Engineer: How can a helical minibinder grip a sheet surface where greasy side chains lie among polar and charged ones? The target is a thioesterase superfamily protein from Parafrankia sp. EUN1f.

Target sequence: MTLVASPIATNPNGAVHGGVVSALIDHAMGTTAMTVMTARAAPVTATLNIDYLAPAVPPLTLRTTVLRHSQALVFMQTHVRSGERLVDVGTGTFVPRADYLLDPTEATDDLPAYYFAPRRFGD

Starting binder: SMNEALDELIDIGDRLLEGSKKERLKAAKELKKFALKQVKKLKSKSERKRFKKLVKQQAKIVLKEIKKNGKPDEANAHEFIHIAERAIVKQ

Predicted starting complex, target first:
Amino acid sequence: MTLVASPIATNPNGAVHGGVVSALIDHAMGTTAMTVMTARAAPVTATLNIDYLAPAVPPLTLRTTVLRHSQALVFMQTHVRSGERLVDVGTGTFVPRADYLLDPTEATDDLPAYYFAPRRFGD
Amino acid sequence: SMNEALDELIDIGDRLLEGSKKERLKAAKELKKFALKQVKKLKSKSERKRFKKLVKQQAKIVLKEIKKNGKPDEANAHEFIHIAERAIVKQ
Repeated sequence: MTLVASPIATNPNGAVHGGVVSALIDHAMGTTAMTVMTARAAPVTATLNIDYLAPAVPPLTLRTTVLRHSQALVFMQTHVRSGERLVDVGTGTFVPRADYLLDPTEATDDLPAYYFAPRRFGD
Repeated sequence: SMNEALDELIDIGDRLLEGSKKERLKAAKELKKFALKQVKKLKSKSERKRFKKLVKQQAKIVLKEIKKNGKPDEANAHEFIHIAERAIVKQ
């Protein structure tokens, strides 16, 4: 899954704060995890590691890949690029949780803060 | 290959997360051995040293919890699995 983002939360040098990039990666991974989940469940972040390699000058392109998955685990990696430069790498483990499931018609507005790619599941 | 390593990790991780006490103990020991094998493949000497320490410390925590409580703390088990995942993807 590919996401393009231009967050306004930048430092004086025009780089996106690491915490903001972390939130973008977490969101991109959650939506990507849904593309491989066969059960009706929400993808819940279990762990996320981010390597901050270079200043993240927007616009940012986030490319998320599902590395492997099972009924209990979804392993993912996100490469974040500023132009052609790799600026961040995220590695995540997500857990399908049926007790966390949100009805798609009840999806919250707290996601719009990122203003990026529409939902992946063939909408 | 990366895919084969991640398949093995998922198998071990599923047993650690959902097995009986006996199965969880075996899985935790297998995960330690497997993760250390993956750490040896890291190209950076400093990364190998850092990840070896992470694996050993996390394995100790998880094994102690299973022995004491019959199952690991869920967050600690996920961290253990995640350390191995990171070691694989950084190769």

Analyst: It has to cover nonpolar groups without leaving polar ones buried and unpaired. Binder helix 1 lies across the target's Leu67 to Ser70, Leu73 and Phe75. Helix 4 also meets Phe75, along with target strand residues including Thr47, Asn49, Thr91 and Thr93. Every structure and binding change here is a computed prediction, not a measurement. Each step is compared with the reference, the best design so far.

Engineer: What does His82→Asn do in binder helix 4?

Analyst: Predicted affinity is lower. The histidine rests against the target's Thr47, Asn49 and Thr91 to Thr93, hydrogen bonding to Thr47 and the backbone of Asn49 and Thr91. The smaller asparagine may not span those strands, but the variant cannot be placed reliably, so its contacts are unknown. His82 stays.

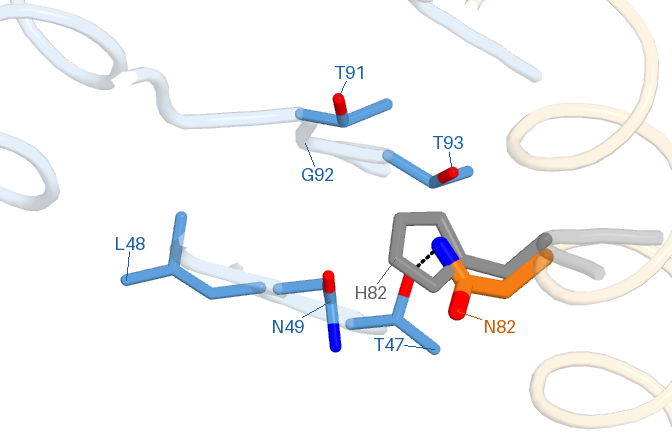
His82→Asn near target Thr47, Asn49 and Thr91, with the old side chain gray, the new one orange and target residues blue. These views use one predicted model apiece and draw its polar contacts as dashes; some don't hold up in repeat predictions, and the text doesn't count them.

Engineer: And His78→Tyr, on the same helix?

Analyst: Predicted affinity is higher. Histidine touches only the target's Ala46, whereas tyrosine also reaches Leu73 and Val95. Covering more nonpolar surface probably outweighs the hydrogen bonds that binder His82 loses to target Thr47 and the backbone of Asn49 and Thr91. This design becomes the reference.

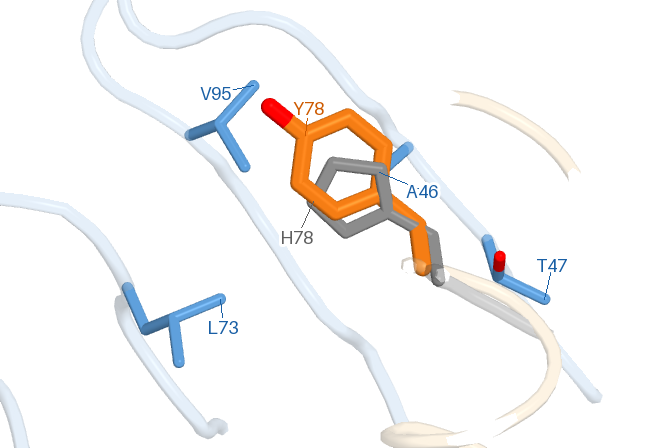
His78→Tyr with target Ala46, Leu73 and Val95.

Engineer: What about Glu85→Leu, further along helix 4?

Analyst: It is predicted to boost binding greatly. Both side chains lie against the target's Phe75 and Thr91, though leucine gives up a hydrogen bond to Thr93. The likely benefit is covering that aromatic patch without stripping water from a carboxylate. Elsewhere, binder Ile10 gains target Leu73, while binder Asn3, Leu6 and Arg86 lose some packing. The reference now carries Tyr78 and Leu85.

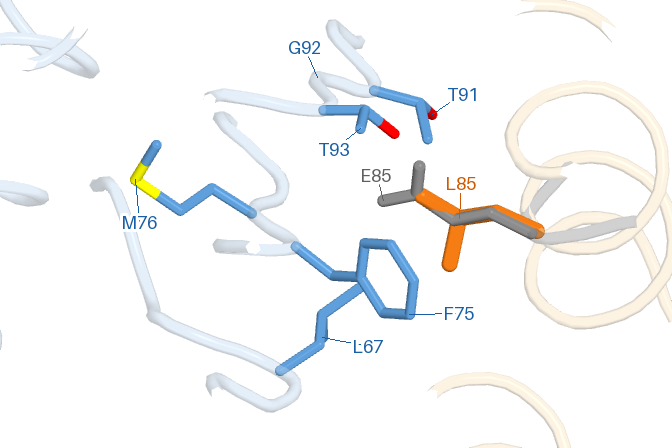
Glu85→Leu with target Phe75, Thr91 and Thr93.

Engineer: How does Asp7→Met fare in helix 1?

Analyst: Predicted affinity is much lower. Aspartate forms a salt bridge with the target's Arg68, which neutral methionine cannot supply. That is a plausible cause, although the variant's placement is too uncertain to show what methionine does. Asp7 is kept.

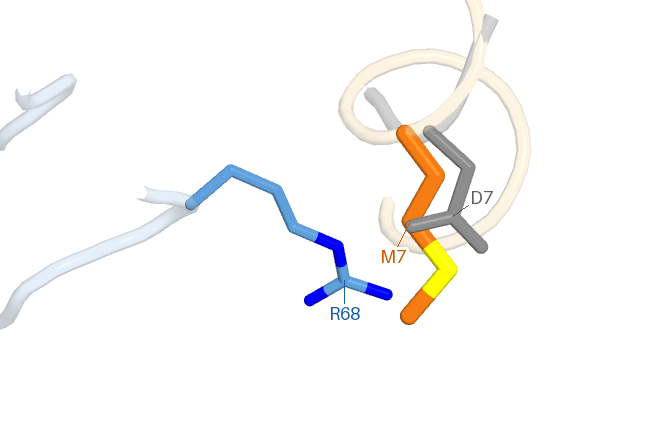
Asp7→Met near target Arg68, with the variant laid onto the earlier design's pose.

Engineer: What follows from Gly13→Leu in that helix?

Analyst: This replacement is predicted to diminish binding sharply. Glycine only grazes the target's Leu73, while leucine contacts both Leu73 and Phe75. However, binder Ile10 loses target His69 and Leu73, and binder Asp14 loses its hydrogen bond to target Ser70. The added bulk seems to unseat its neighbours, and glycine remains.

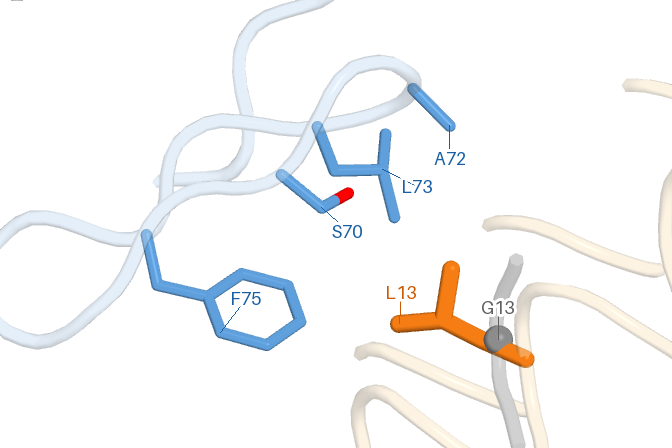
Gly13→Leu with target Ser70, Leu73 and Phe75.

Engineer: Back in helix 4, what does Leu85→Ala give?

Analyst: Much lower predicted affinity. Leucine reaches the target's Phe75 and Thr91, but alanine makes no lasting contact, presumably leaving the patch poorly covered. Binder His82 also trades its hydrogen bond to target Thr93 for one to Thr47, and binder Asn3 gains one to target Arg68. The reference keeps leucine.

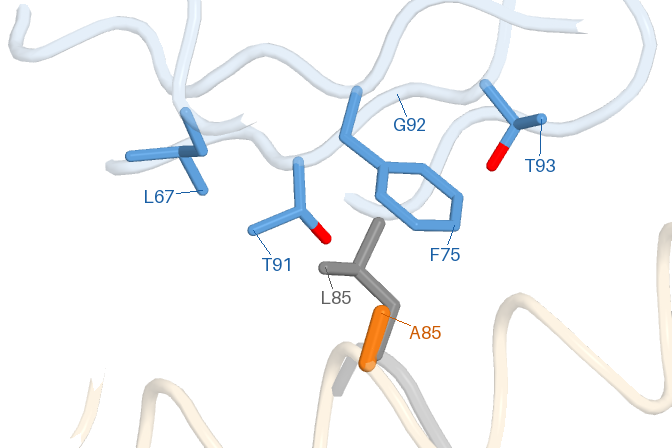
Leu85→Ala with target Phe75 and Thr91.

Engineer: And Glu74→Gly, earlier in helix 4?

Analyst: Predicted affinity is essentially unchanged. Glutamate merely brushes the target's Arg97, and glycine has no persistent partner. Opposite charges so loosely associated appear to contribute little. The replacement is not carried forward.

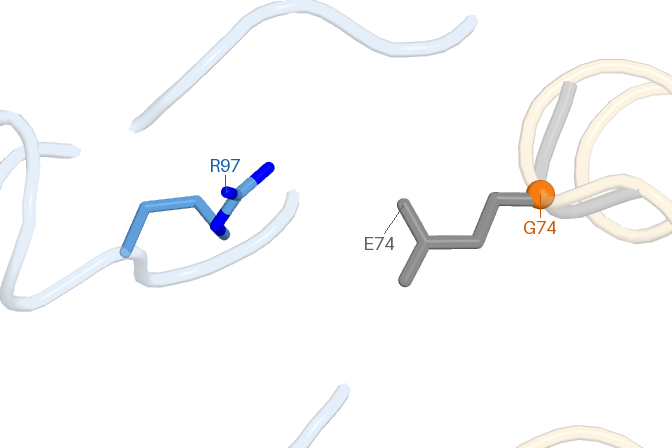
Glu74→Gly with target Arg97.

Engineer: What happens with Leu9→Met in helix 1?

Analyst: It is predicted to diminish binding. Methionine meets the target's Phe75, as leucine does, but binder Tyr78 loses contact with target Leu73. That indirect loss might matter, though the local contacts show no cause. Leu9 stays.

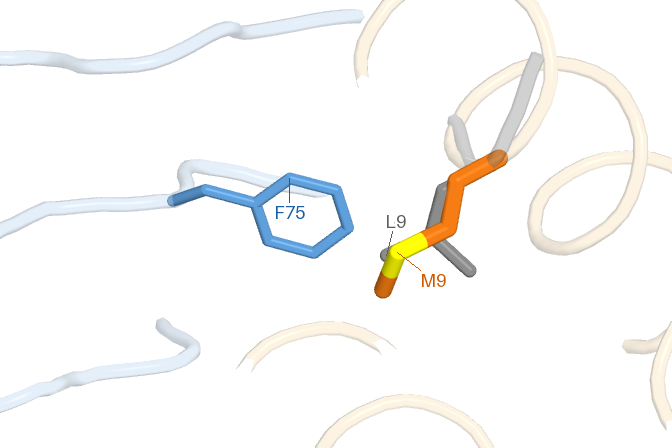
Leu9→Met with target Phe75.

Engineer: How does Leu85→Gln compare with the reference?

Analyst: Its predicted affinity is far lower. Glutamine still lies against the target's Phe75 and Thr91, and adds hydrogen bonds to Thr93 and the Gly92 backbone. As with glutamate, such bonds probably fail to repay the cost of taking a polar group out of water. Leucine is retained.

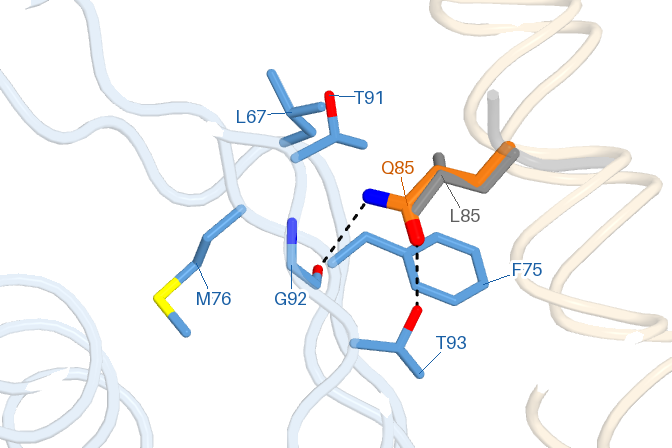
Leu85→Gln with target Phe75, Thr91, Gly92 and Thr93.

Engineer: What does the step Leu9→Tyr bring?

Analyst: A large drop in predicted affinity. Leucine sits against the target's Phe75, whereas the tyrosine variant has no trustworthy bound arrangement. The big, rigid ring may not fit there, but that is conjecture. The reference stands.

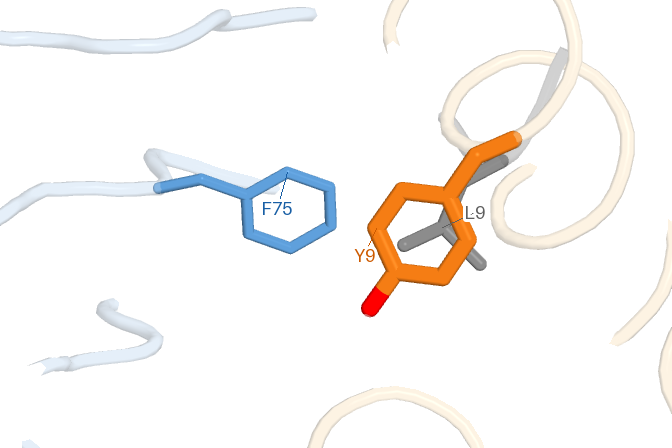
Leu9→Tyr with target Phe75.

Engineer: And Asp7→Tyr, nearby on helix 1?

Analyst: Predicted affinity is much lower. Tyrosine leans on the target's Arg68, but the salt bridge is gone, and binder Leu6 loses contact with that arginine too. Together with the methionine result, this suggests that bulk cannot stand in for the negative charge. Aspartate remains.

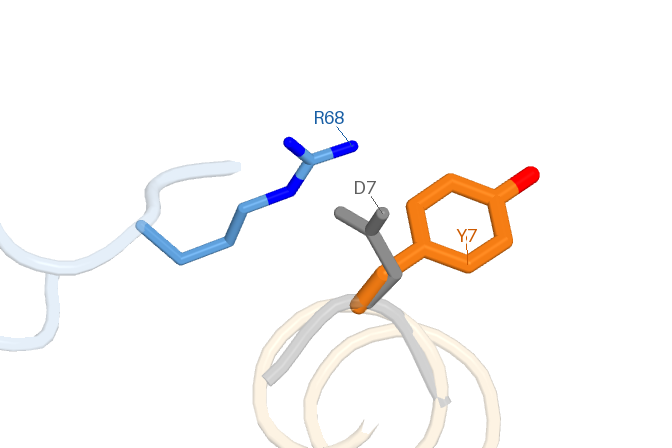
Asp7→Tyr with target Arg68.

Engineer: What about Ile10→Glu, a turn further along?

Analyst: That is predicted to diminish binding greatly. Isoleucine nestles among the target's Arg68, His69, Ser70, Leu73 and Phe75, while glutamate retains only Ser70 and forms no salt bridge with Arg68. This spot appears to need nonpolar packing despite the positive charge nearby. Ile10 is kept.

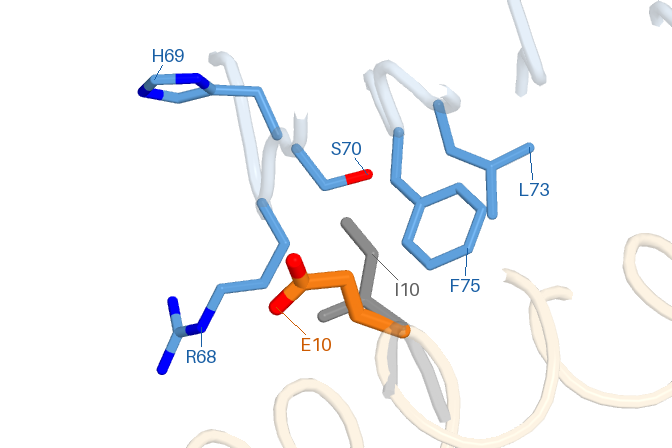
Ile10→Glu with target Arg68, His69, Ser70, Leu73 and Phe75.

Engineer: How does Leu9→Glu turn out?

Analyst: Predicted affinity is about the same. Glutamate preserves the contact with target Phe75, and binder Asn3 picks up target Arg68. Position 9 therefore need not be hydrophobic, and the contacts do not clearly explain why glutamate is tolerated when methionine is not. The reference keeps Leu9.

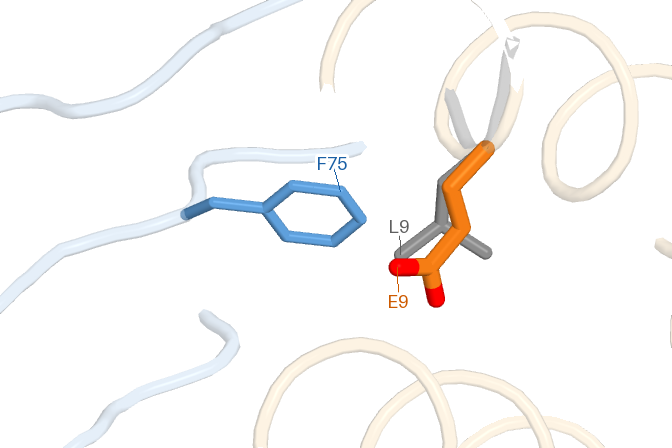
Leu9→Glu with target Phe75.

Engineer: What does Leu17→Met do, later in helix 1?

Analyst: It leaves predicted binding roughly level. Leucine touches the target's Leu73, while methionine has no stable contact, so that interaction seems dispensable. The replacement is not adopted.

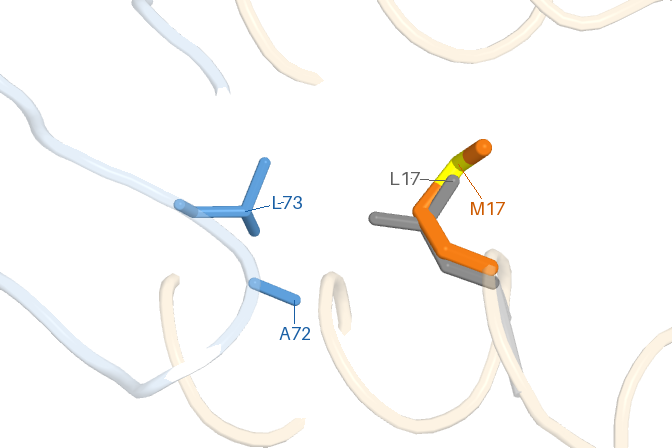
Leu17→Met with target Ala72 and Leu73.

Engineer: And Tyr78→Ile in helix 4?

Analyst: Predicted affinity hardly moves. Isoleucine keeps the target's Val95 and exchanges Ala46 and Leu73 for Thr93, while binder Asn3 gains a hydrogen bond to target Arg68. An aromatic ring looks optional. Reaching Val95, which histidine does not, may be what counts. Tyr78 stays.

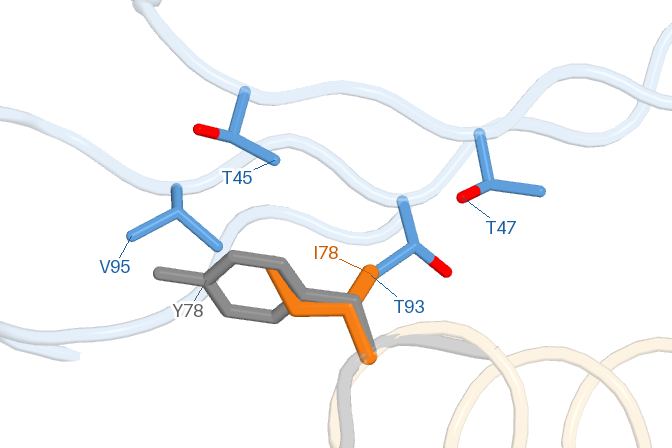
Tyr78→Ile near target Thr93 and Val95, with the old binder laid onto the new pose.

Engineer: What comes of Leu85→Ile?

Analyst: Predicted affinity is far lower. Both isomers contact the target's Phe75 and Thr91. Binder His82 shifts, losing its hydrogen bond to target Thr93 while gaining one to Thr47 and a contact with Asn49. Branching closer to the backbone may alter the fit, but the contacts alone do not explain so large a loss. Leucine remains.

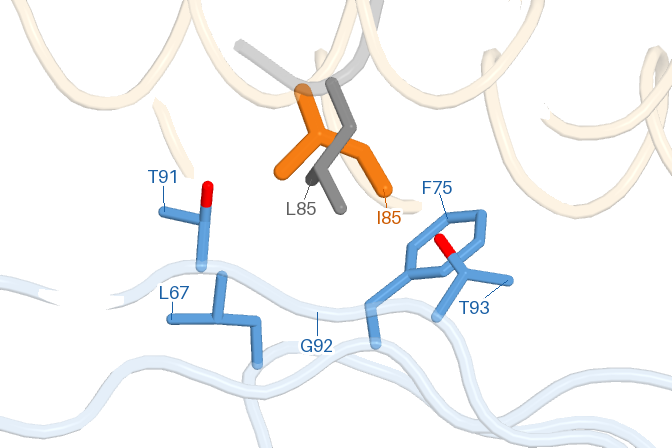
Leu85→Ile with target Phe75, Thr91 and Thr93.

Engineer: Which design comes out best overall?

Analyst: The one carrying His78→Tyr/Glu85→Leu. Its predicted affinity is far higher than the starting binder's, and its interface is modelled with confidence.

Final binder: SMNEALDELIDIGDRLLEGSKKERLKAAKELKKFALKQVKKLKSKSERKRFKKLVKQQAKIVLKEIKKNGKPDEANAYEFIHIALRAIVKQ

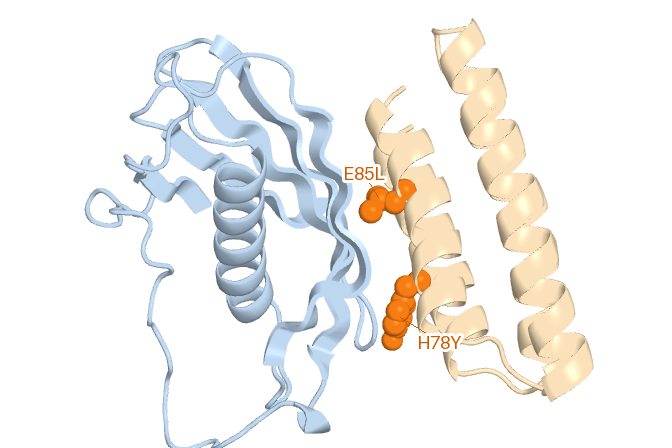
The final complex, with the target pale blue, the binder pale orange and the side chains from His78→Tyr/Glu85→Leu as orange spheres.

Engineer: So what does this target want from a binder?

Analyst: The predictions favor closely fitted nonpolar side chains around the target's Phe75, bordered by specific polar partners. On binder helix 4, that means leucine at 85 against target Phe75 and Thr91, histidine at 82 across target Thr47 and Thr91 to Thr93, and tyrosine or isoleucine at 78 reaching target Val95. On helix 1, they favor isoleucine at 10, aspartate at 7 paired with target Arg68, and glycine over leucine at 13. Binder Asp14 and Lys90 also pair with target Ser70 and Asp51, respectively, though no replacement tests them.

The predictions argue against polar, tiny or beta-branched side chains at binder position 85, asparagine at 82, glutamate at 10, losing the charge at 7, and methionine or tyrosine at 9. Positions 17 and 74 look more forgiving. An added contact or hydrogen bond is no guarantee of higher predicted affinity, especially when it places a polar group on a greasy patch or disturbs the packing next door.